# Design review: a minibinder against GldH

The target is the gliding motility lipoprotein GldH from Cytophagia.

Target sequence: MRFLKLAVLLIFGAFLTSCNENVVYNAHEDIKDGLWYIKNKPTFKVEIKDTVQAYNLYYVLRNALQYPYYNLYMNRQFIGPDNKMITNTLEEVFLSNETTGKPFGNGLGDLFDHKIPFLKNYHFPRSGVYTFTLTQSMRQNPLPFILSVGISVEKVQPKKN

Starting binder sequence: MTLEELLEYAKETLEEELKNSPKAKQKPFLPDYSKDEMTEEQLEANEEFTKFMVELMEERAKQ

Predicted complex (target, then binder):
């Protein structure tokens, strides 16, 4: 039984690596003690080489079941390779159904993982390193029960007819 | 309205919303902040509200 569990973990790891070839960036910051202070501004630097390629950009979030809100406000700063701000956006995302309280995302025990698009079919205007900075904007400091915050950037793979 | 009164109002409002719904929607319960403009007193009030919320949610999880 334990030998089979180890073999399953190895196969699963290899399978994820093979299935992730379209992922050009995936990173997260663990939120210490699950207490997200407004001054804690997770920052992600994404190198883009191909400006013809379309990308899907996602928030990657983990919250605990005890998170009492069905929503999360975040500010996203999007800075280009020239260090100039492209956008500065206040965005609301939904982590649970507001009526039932059922968490969206994929659960593992009392933890819930969310992959939420914030830009789809996006073309970067030039090659270089783009900077995304995320700040919680719930007007509560710190915000508890948010365990990690991150970004995934994935190639859109068009399919032939 | 004093900061202490705002803090108590925020606590009562969260409890009332959670009695009537399984999850709350965030409202501005405390004074509006830019990221770098909170006083030490505002930071302490915010930390107290967060501690209150954590204790409330831990207690509710037992039921």
């Amino acid at each position: 039984m334990r030998f089979l569990k180890l073999a399953v973990l190895l196969i699963f790891g290899a399978f994820l690596t093979s299935c992730n070839e379209n992922v050009v960036y995936n990173a997260h910051e663990d939120i210490k003690d699950g207490l997200w202070y407004i001054k804690n501004k997770p920052t992600f630097k994404v190198e883009i080489k191909d400006t013809v390629q379309a990308y899907n950009l996602y928030y990657v979030l983990r919250n605990a079941l005890q998170y009492p809100y069905y929503n999360l406000y975040m500010n996203r700063q999007f800075i280009g390779p020239d260090n100039k701000m492209i956008t500065n956006t206040l965005e609301e995302v939904f982590l649970s159904n507001e009526t039932t309280g059922k968490p969206f995302g994929n659960g593992l025990g009392d933890l819930f993982d969310h992959k939420i698009p914030f830009l789809k079919n996006y073309h970067f205007p030039r090659s270089g390193v783009y900077t995304f900075t995320l700040t919680q904007s719930m007007r509560q400091n710190p915000l508890p029960f948010i365990l990690s915050v991150g970004i995934s950037v994935e190639k859109v793979q068009p399919k032939k007819n | 309205m004093t900061l202490e009164e705002l803090l108590e109002y925020a606590k009562e409002t969260l409890e009332e919303e959670l009695k009537n719904s399984p999850k709350a929607k965030q409202k501005p319960f405390l004074p509006d902040y830019s990221k770098d403009e909170m006083t030490e007193e505002q930071l302490e009030a915010n930390e107290e509200f967060t501690k209150f919320m954590v204790e409330l949610m831990e207690e509710r999880a037992k039921q």

All structures and outcomes here are computed predictions, and none has been tested experimentally.

## 1. P28G

The P28G mutation seems to hurt predicted binding relative to the starting binder, which remains the parent sequence. Binder Pro28 sits in a loop and only grazes target Arg139, yet with glycine the binder cannot be placed reliably. Proline restricts the backbone and glycine frees it, so the cost may come from a looser loop.

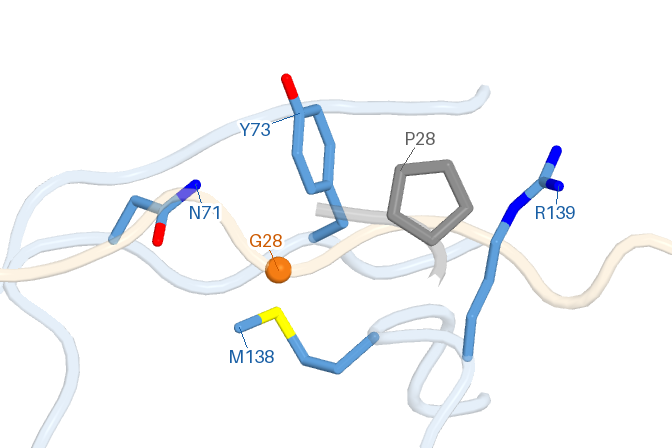
P28G laid onto the parent's pose, with the old side chain gray, the new residue orange, and target Asn71, Tyr73, Met138 and Arg139 blue. These views use one predicted model apiece and draw its polar contacts as dashes; the description keeps to bonds found in a majority of the models.

## 2. N46S

The verdict on N46S is greatly improved predicted binding. In the binder's second helix, serine does what asparagine does, resting against target Asn141 and hydrogen bonding to its backbone. Next door, binder Glu47 gains a hydrogen bond to target Tyr37, which suggests that the smaller side chain lets the helix settle more favorably. N46S is carried forward.

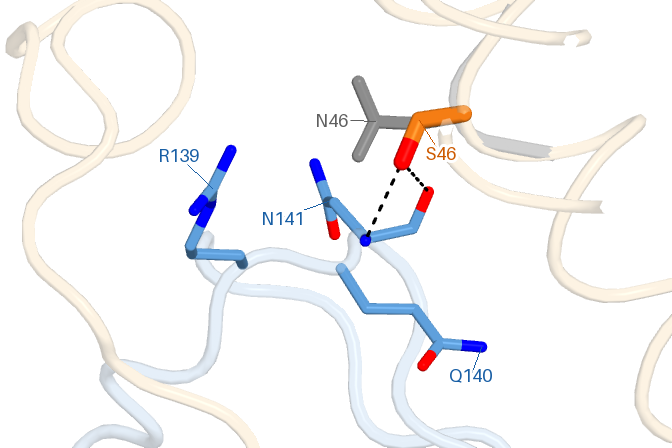
N46S beside target Arg139, Gln140 and Asn141.

## 3. Q26S and P28D

The variant with Q26S and P28D is expected to gain affinity, and it becomes the parent sequence. Binder Ser26 keeps glutamine's backbone hydrogen bond to target Asn71 and adds one from its side chain. It still lies against target Met138 but trades Tyr69 and Arg139 for Tyr73.

Binder Asp28 gives up proline's contact with target Tyr73, while its backbone and that of binder Leu30 now bond to target Arg139. The loop appears better anchored, though neither mutation can be credited alone.

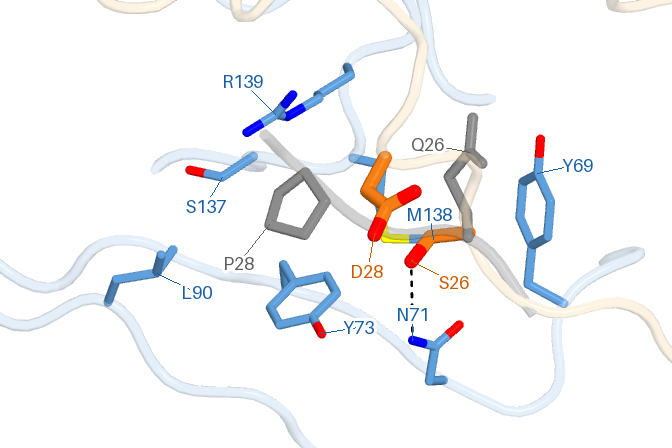
Q26S and P28D among target Tyr69, Asn71, Tyr73, Met138 and Arg139.

## 4. P22D

P22D makes the design bind worse in the model and is dropped. Binder Pro22 nestles against the target loop at Thr100 and Gly101, which aspartate hardly reaches. Farther along, binder Ser26 leaves target Tyr73, and binder Asp28 and Leu30 lose their backbone bonds to target Arg139. Proline may therefore help position the whole binder loop.

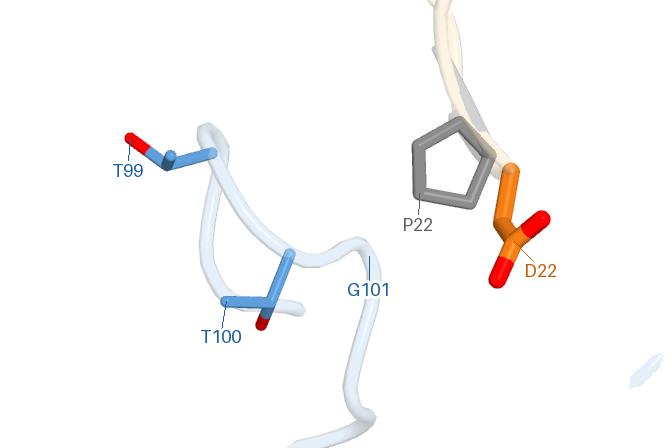
P22D next to target Thr99, Thr100 and Gly101.

## 5. P22E and P31Y

The variant with P22E and P31Y looks, in prediction, like a far worse binder than the parent sequence. It has no dependable bound arrangement and is set aside. In the parent, binder Pro22 meets target Thr100 and Gly101, and binder Pro31 skims target Arg139. Removing both prolines plausibly loosens the loop, but their separate effects are unknown.

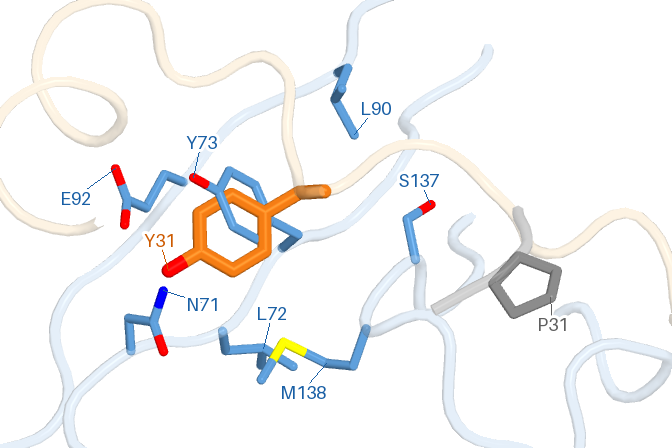
P31Y laid onto the parent's pose, near target Asn71, Tyr73, Leu90 and Glu92.

## 6. M53Q

M53Q, compared with the parent sequence, is predicted to reduce affinity. From the second helix, binder Met53 contacts target Pro68, Tyr69, Gln140 and Pro144. Glutamine keeps Pro68 and hydrogen bonds to Tyr69 and Gln140, but loses Pro144. The new bonds probably fail to repay the cost of burying a polar amide among these rings. Methionine stays.

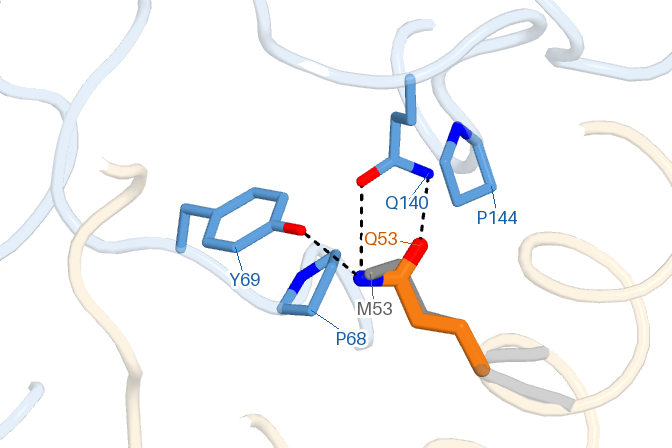
M53Q facing target Pro68, Tyr69, Gln140 and Pro144.

## 7. L18I and K27Q

Together, L18I and K27Q seem to hurt predicted binding, and neither is kept. Binder position 18, in the first helix, only brushes target Pro68 with either side chain. In the loop, binder Gln27 replaces lysine's faint contact with target Arg139 by packing and hydrogen bonding with target Tyr69, while binder Lys23 slips off target Pro68. These contacts do not clearly explain the decline.

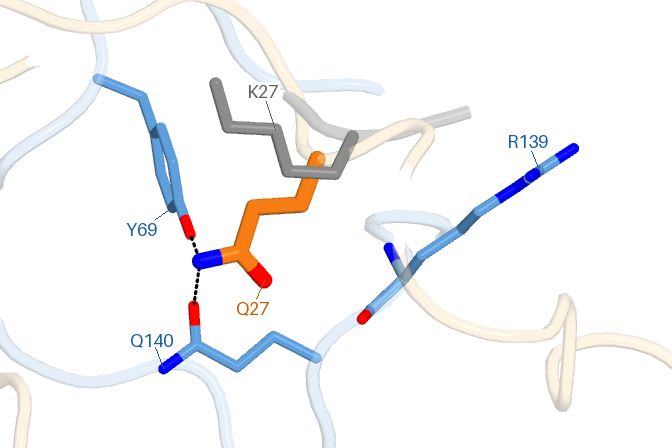
K27Q with target Tyr69, Arg139 and Gln140.

## 8. S26V

The verdict on S26V is sharply reduced predicted binding, with no trustworthy placement on the target. Binder Ser26 bonds to target Asn71 through both backbone and hydroxyl, and fits against target Tyr73 and Met138. Valine lacks the hydroxyl, and its branched side chain may crowd the site. Serine is retained.

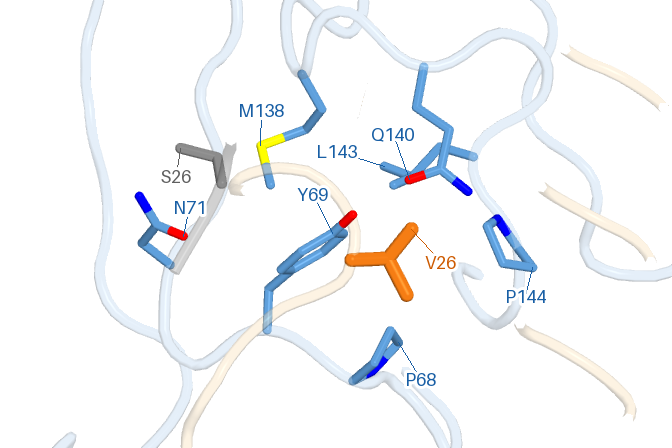
S26V laid onto the parent's pose, near target Tyr69, Asn71, Met138 and Gln140.

## 9. K25H and T50L

The variant with K25H and T50L is expected to lose much of its affinity, and it goes no further. Binder His25 keeps lysine's contact with target Tyr70 and adds hydrogen bonds to target Asn71 and Glu92. On the helix, binder Leu50 touches target Leu35 and Pro144 but cannot make threonine's bonds to target Gln140 and the Pro142 backbone. Binder Leu30 also releases target Arg139. These losses may outweigh the gains, although neither mutation is tested alone.

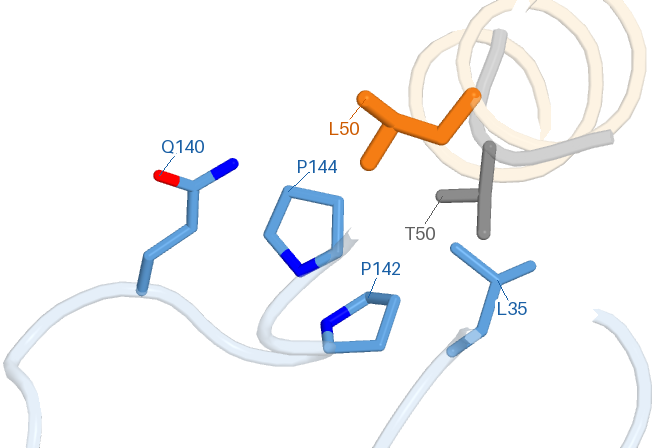
T50L with the parent laid onto the new pose, beside target Leu35, Gln140, Pro142 and Pro144.

## 10. S26M

S26M makes the design bind far worse in the model, so the parent sequence stands. No reliable complex emerges. Like valine, methionine is larger than serine and cannot reproduce its side-chain bond to target Asn71. Both results suggest that this loop position suits a small polar residue.

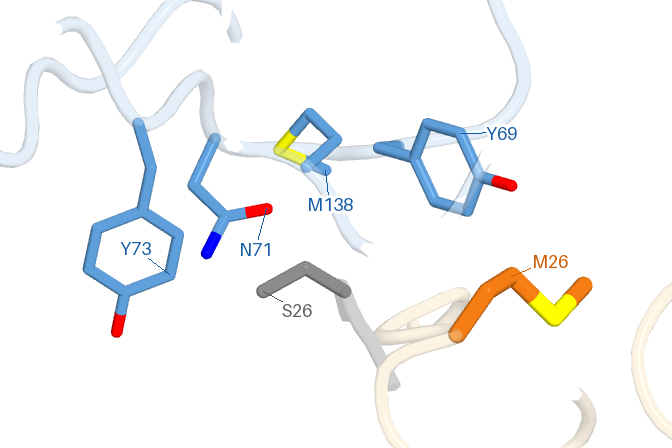
S26M among target Tyr69, Asn71, Tyr73 and Met138.

## 11. L43H

As modelled, the L43H variant looks like a worse binder than the parent sequence, and leucine stays. Either residue at this second-helix position makes only glancing contact with target Asn141. Elsewhere, binder Asp32 reaches target Arg139, but binder Leu30 loses its bond to that arginine and binder Ser26 leaves target Tyr73. The local contacts do not explain these shifts.

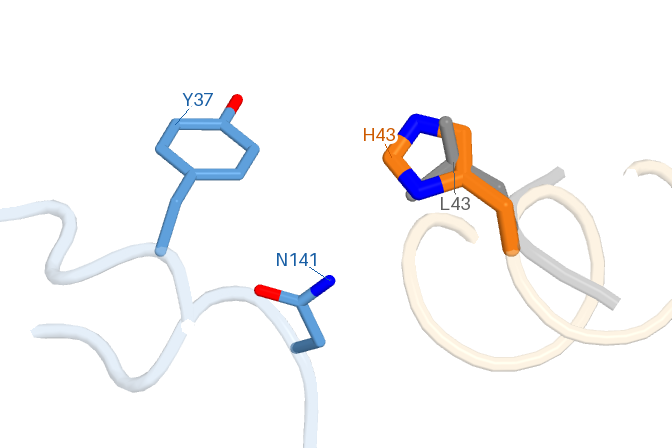
L43H near target Tyr37 and Asn141.

## 12. P22L and E47V

P22L with E47V is predicted to reduce affinity severely, leaving the binder's position uncertain. Valine cannot form the hydrogen bond from binder Glu47 to target Tyr37, and leucine replaces the rigid proline facing target Thr100 and Gly101. The pair probably disturbs helix and loop contacts at once, and neither mutation is kept.

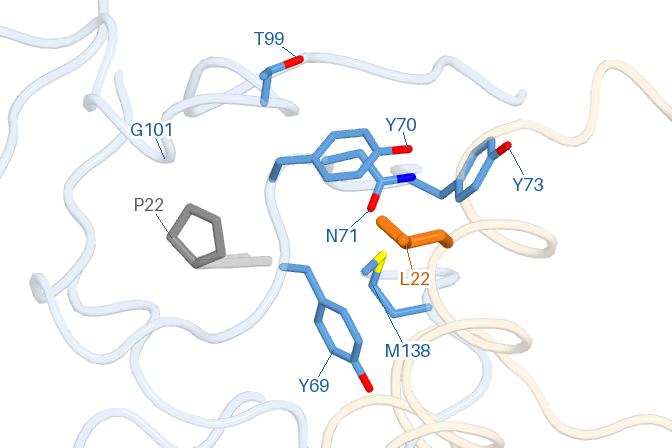
P22L laid onto the parent's pose, with target Tyr69, Tyr70, Thr99 and Gly101.

## 13. F49L

The F49L mutation seems to help predicted binding, and it joins the parent sequence. Binder Phe49 leans on target Gln140, which leucine scarcely touches. Binder Met53 also loses target Tyr69 and Gln140, and binder Lys23 loses target Pro68, while binder Ala61 gains target Gln66. The smaller side chain may let the second helix reseat, but the contacts alone do not account for the improvement.

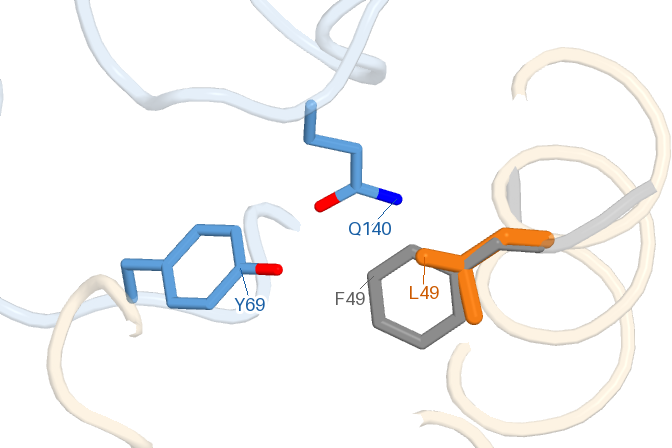
F49L beside target Tyr69 and Gln140.

## 14. L30P and S34D

The verdict on L30P with S34D is reduced predicted binding, and both are dropped. Binder Leu30 holds target Arg139 through packing and a backbone bond, whereas proline only grazes it. Binder position 34 loses its faint contact with target Ile38. Meanwhile, binder Ser26 swaps its side-chain bond to target Asn71 for one to the Arg139 backbone, which suggests a less favorable loop shape.

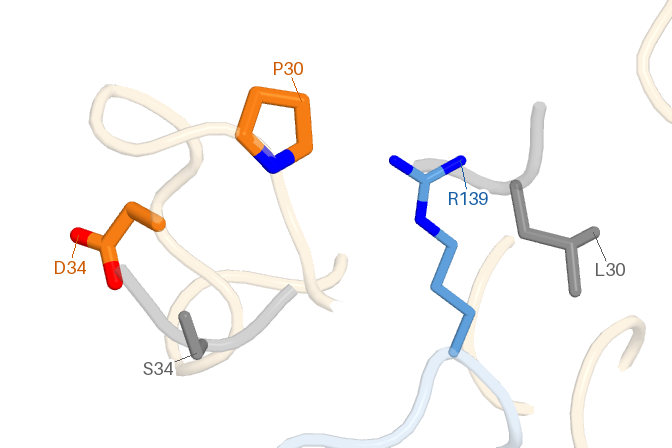
L30P and S34D with the parent laid onto the new pose, near target Arg139.

## 15. A24P and M38A

A24P and M38A together make the design bind far worse in the model. The backbone of binder Ala24 pairs with those of target Pro68 and Tyr70. Proline, which has no amide hydrogen, keeps only the Tyr70 bond. Shortening binder Met38 removes its contact with target Asn141, and binder Asp28 and Leu30 lose their bonds to target Arg139. A new salt bridge from binder Lys25 to target Glu92 apparently cannot compensate, and the parent sequence is unchanged.

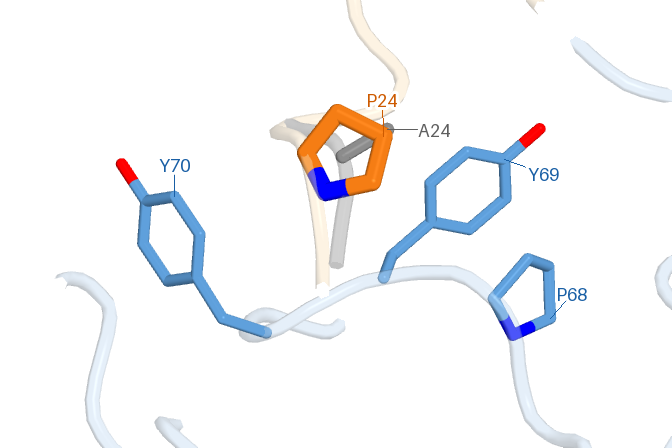
A24P against target Pro68, Tyr69 and Tyr70.

## 16. K23F

The K23F variant is expected to lose affinity and is not kept. Binder Lys23 hydrogen bonds to the backbone of target Leu65 and Tyr67. Phenylalanine spreads over a wider target patch, adding Pro68, Ser96, Glu98 and Gly101, but cannot donate those bonds. Binder Ala24 also loses its backbone bond to target Tyr70, so lysine's amine probably helps hold the loop in register.

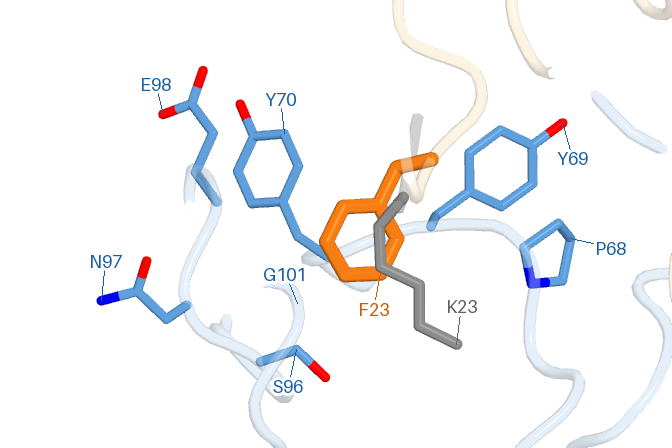
K23F among target Pro68, Tyr69, Tyr70, Ser96, Glu98 and Gly101.

## 17. L49K

In prediction, the L49K variant looks like a far worse binder than the parent sequence, and leucine stays. Lysine only brushes target Tyr69 and Gln140, yet binder Ser26, Leu30 and Met38 lose interactions with target Asn71, Arg139 and Asn141, respectively. Since phenylalanine and leucine both fare better, a charge here may disrupt hydrophobic packing that supports the binder loop.

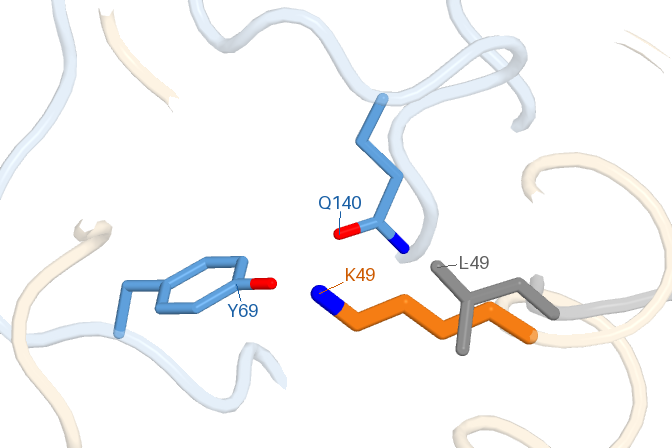
L49K beside target Tyr69 and Gln140.

## The resulting design and the target's preferences

The best design carries Q26S, P28D, N46S and F49L. It is predicted to bind far better than the start, with a confidently modelled interface.

Final binder sequence: MTLEELLEYAKETLEEELKNSPKAKSKDFLPDYSKDEMTEEQLEASEELTKFMVELMEERAKQ

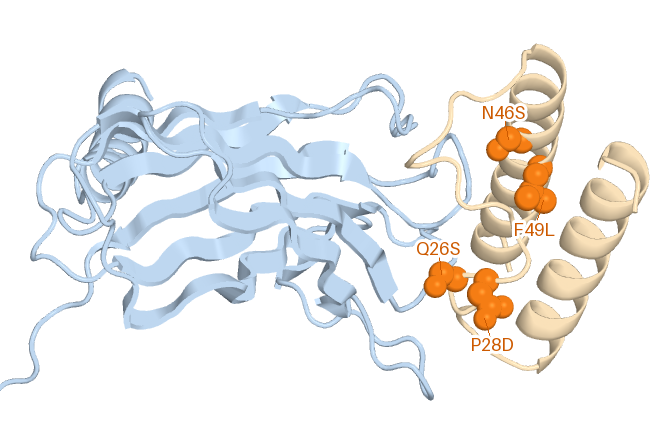
The whole final complex, with the target pale blue, the binder pale orange and the side chains that differ from the start as orange spheres.

The predictions favor a binder loop held by well-placed hydrogen bonds. Binder Pro22 rests on target Thr100 and Gly101, binder Lys23 offers its amine to the target backbone, and binder Ala24 pairs backbone to backbone. Small, polar Ser26 engages target Asn71, while the backbones of binder Asp28 and Leu30 hold target Arg139.

Along the binder's second helix, they favor a small serine at 46 by target Asn141 and a moderately sized hydrophobic residue at 49. Binder Glu47 and Thr50 supply hydrogen bonds to target Tyr37 and Pro142, although each is changed only alongside another mutation. Nonpolar Met53 suits target Pro68, and the untested binder Val54 and Met57 extend that packing.

The predictions disfavor glycine at binder position 28, larger nonpolar residues at 26, lysine at 49, glutamine at 53, and the replacements tried for Pro22 and Lys23. New prolines at 24 and 30 also belong to poorer designs. Added contacts are an unreliable guide, as several designs gain them while losing the loop's existing hydrogen bonds, and their predicted binding falls.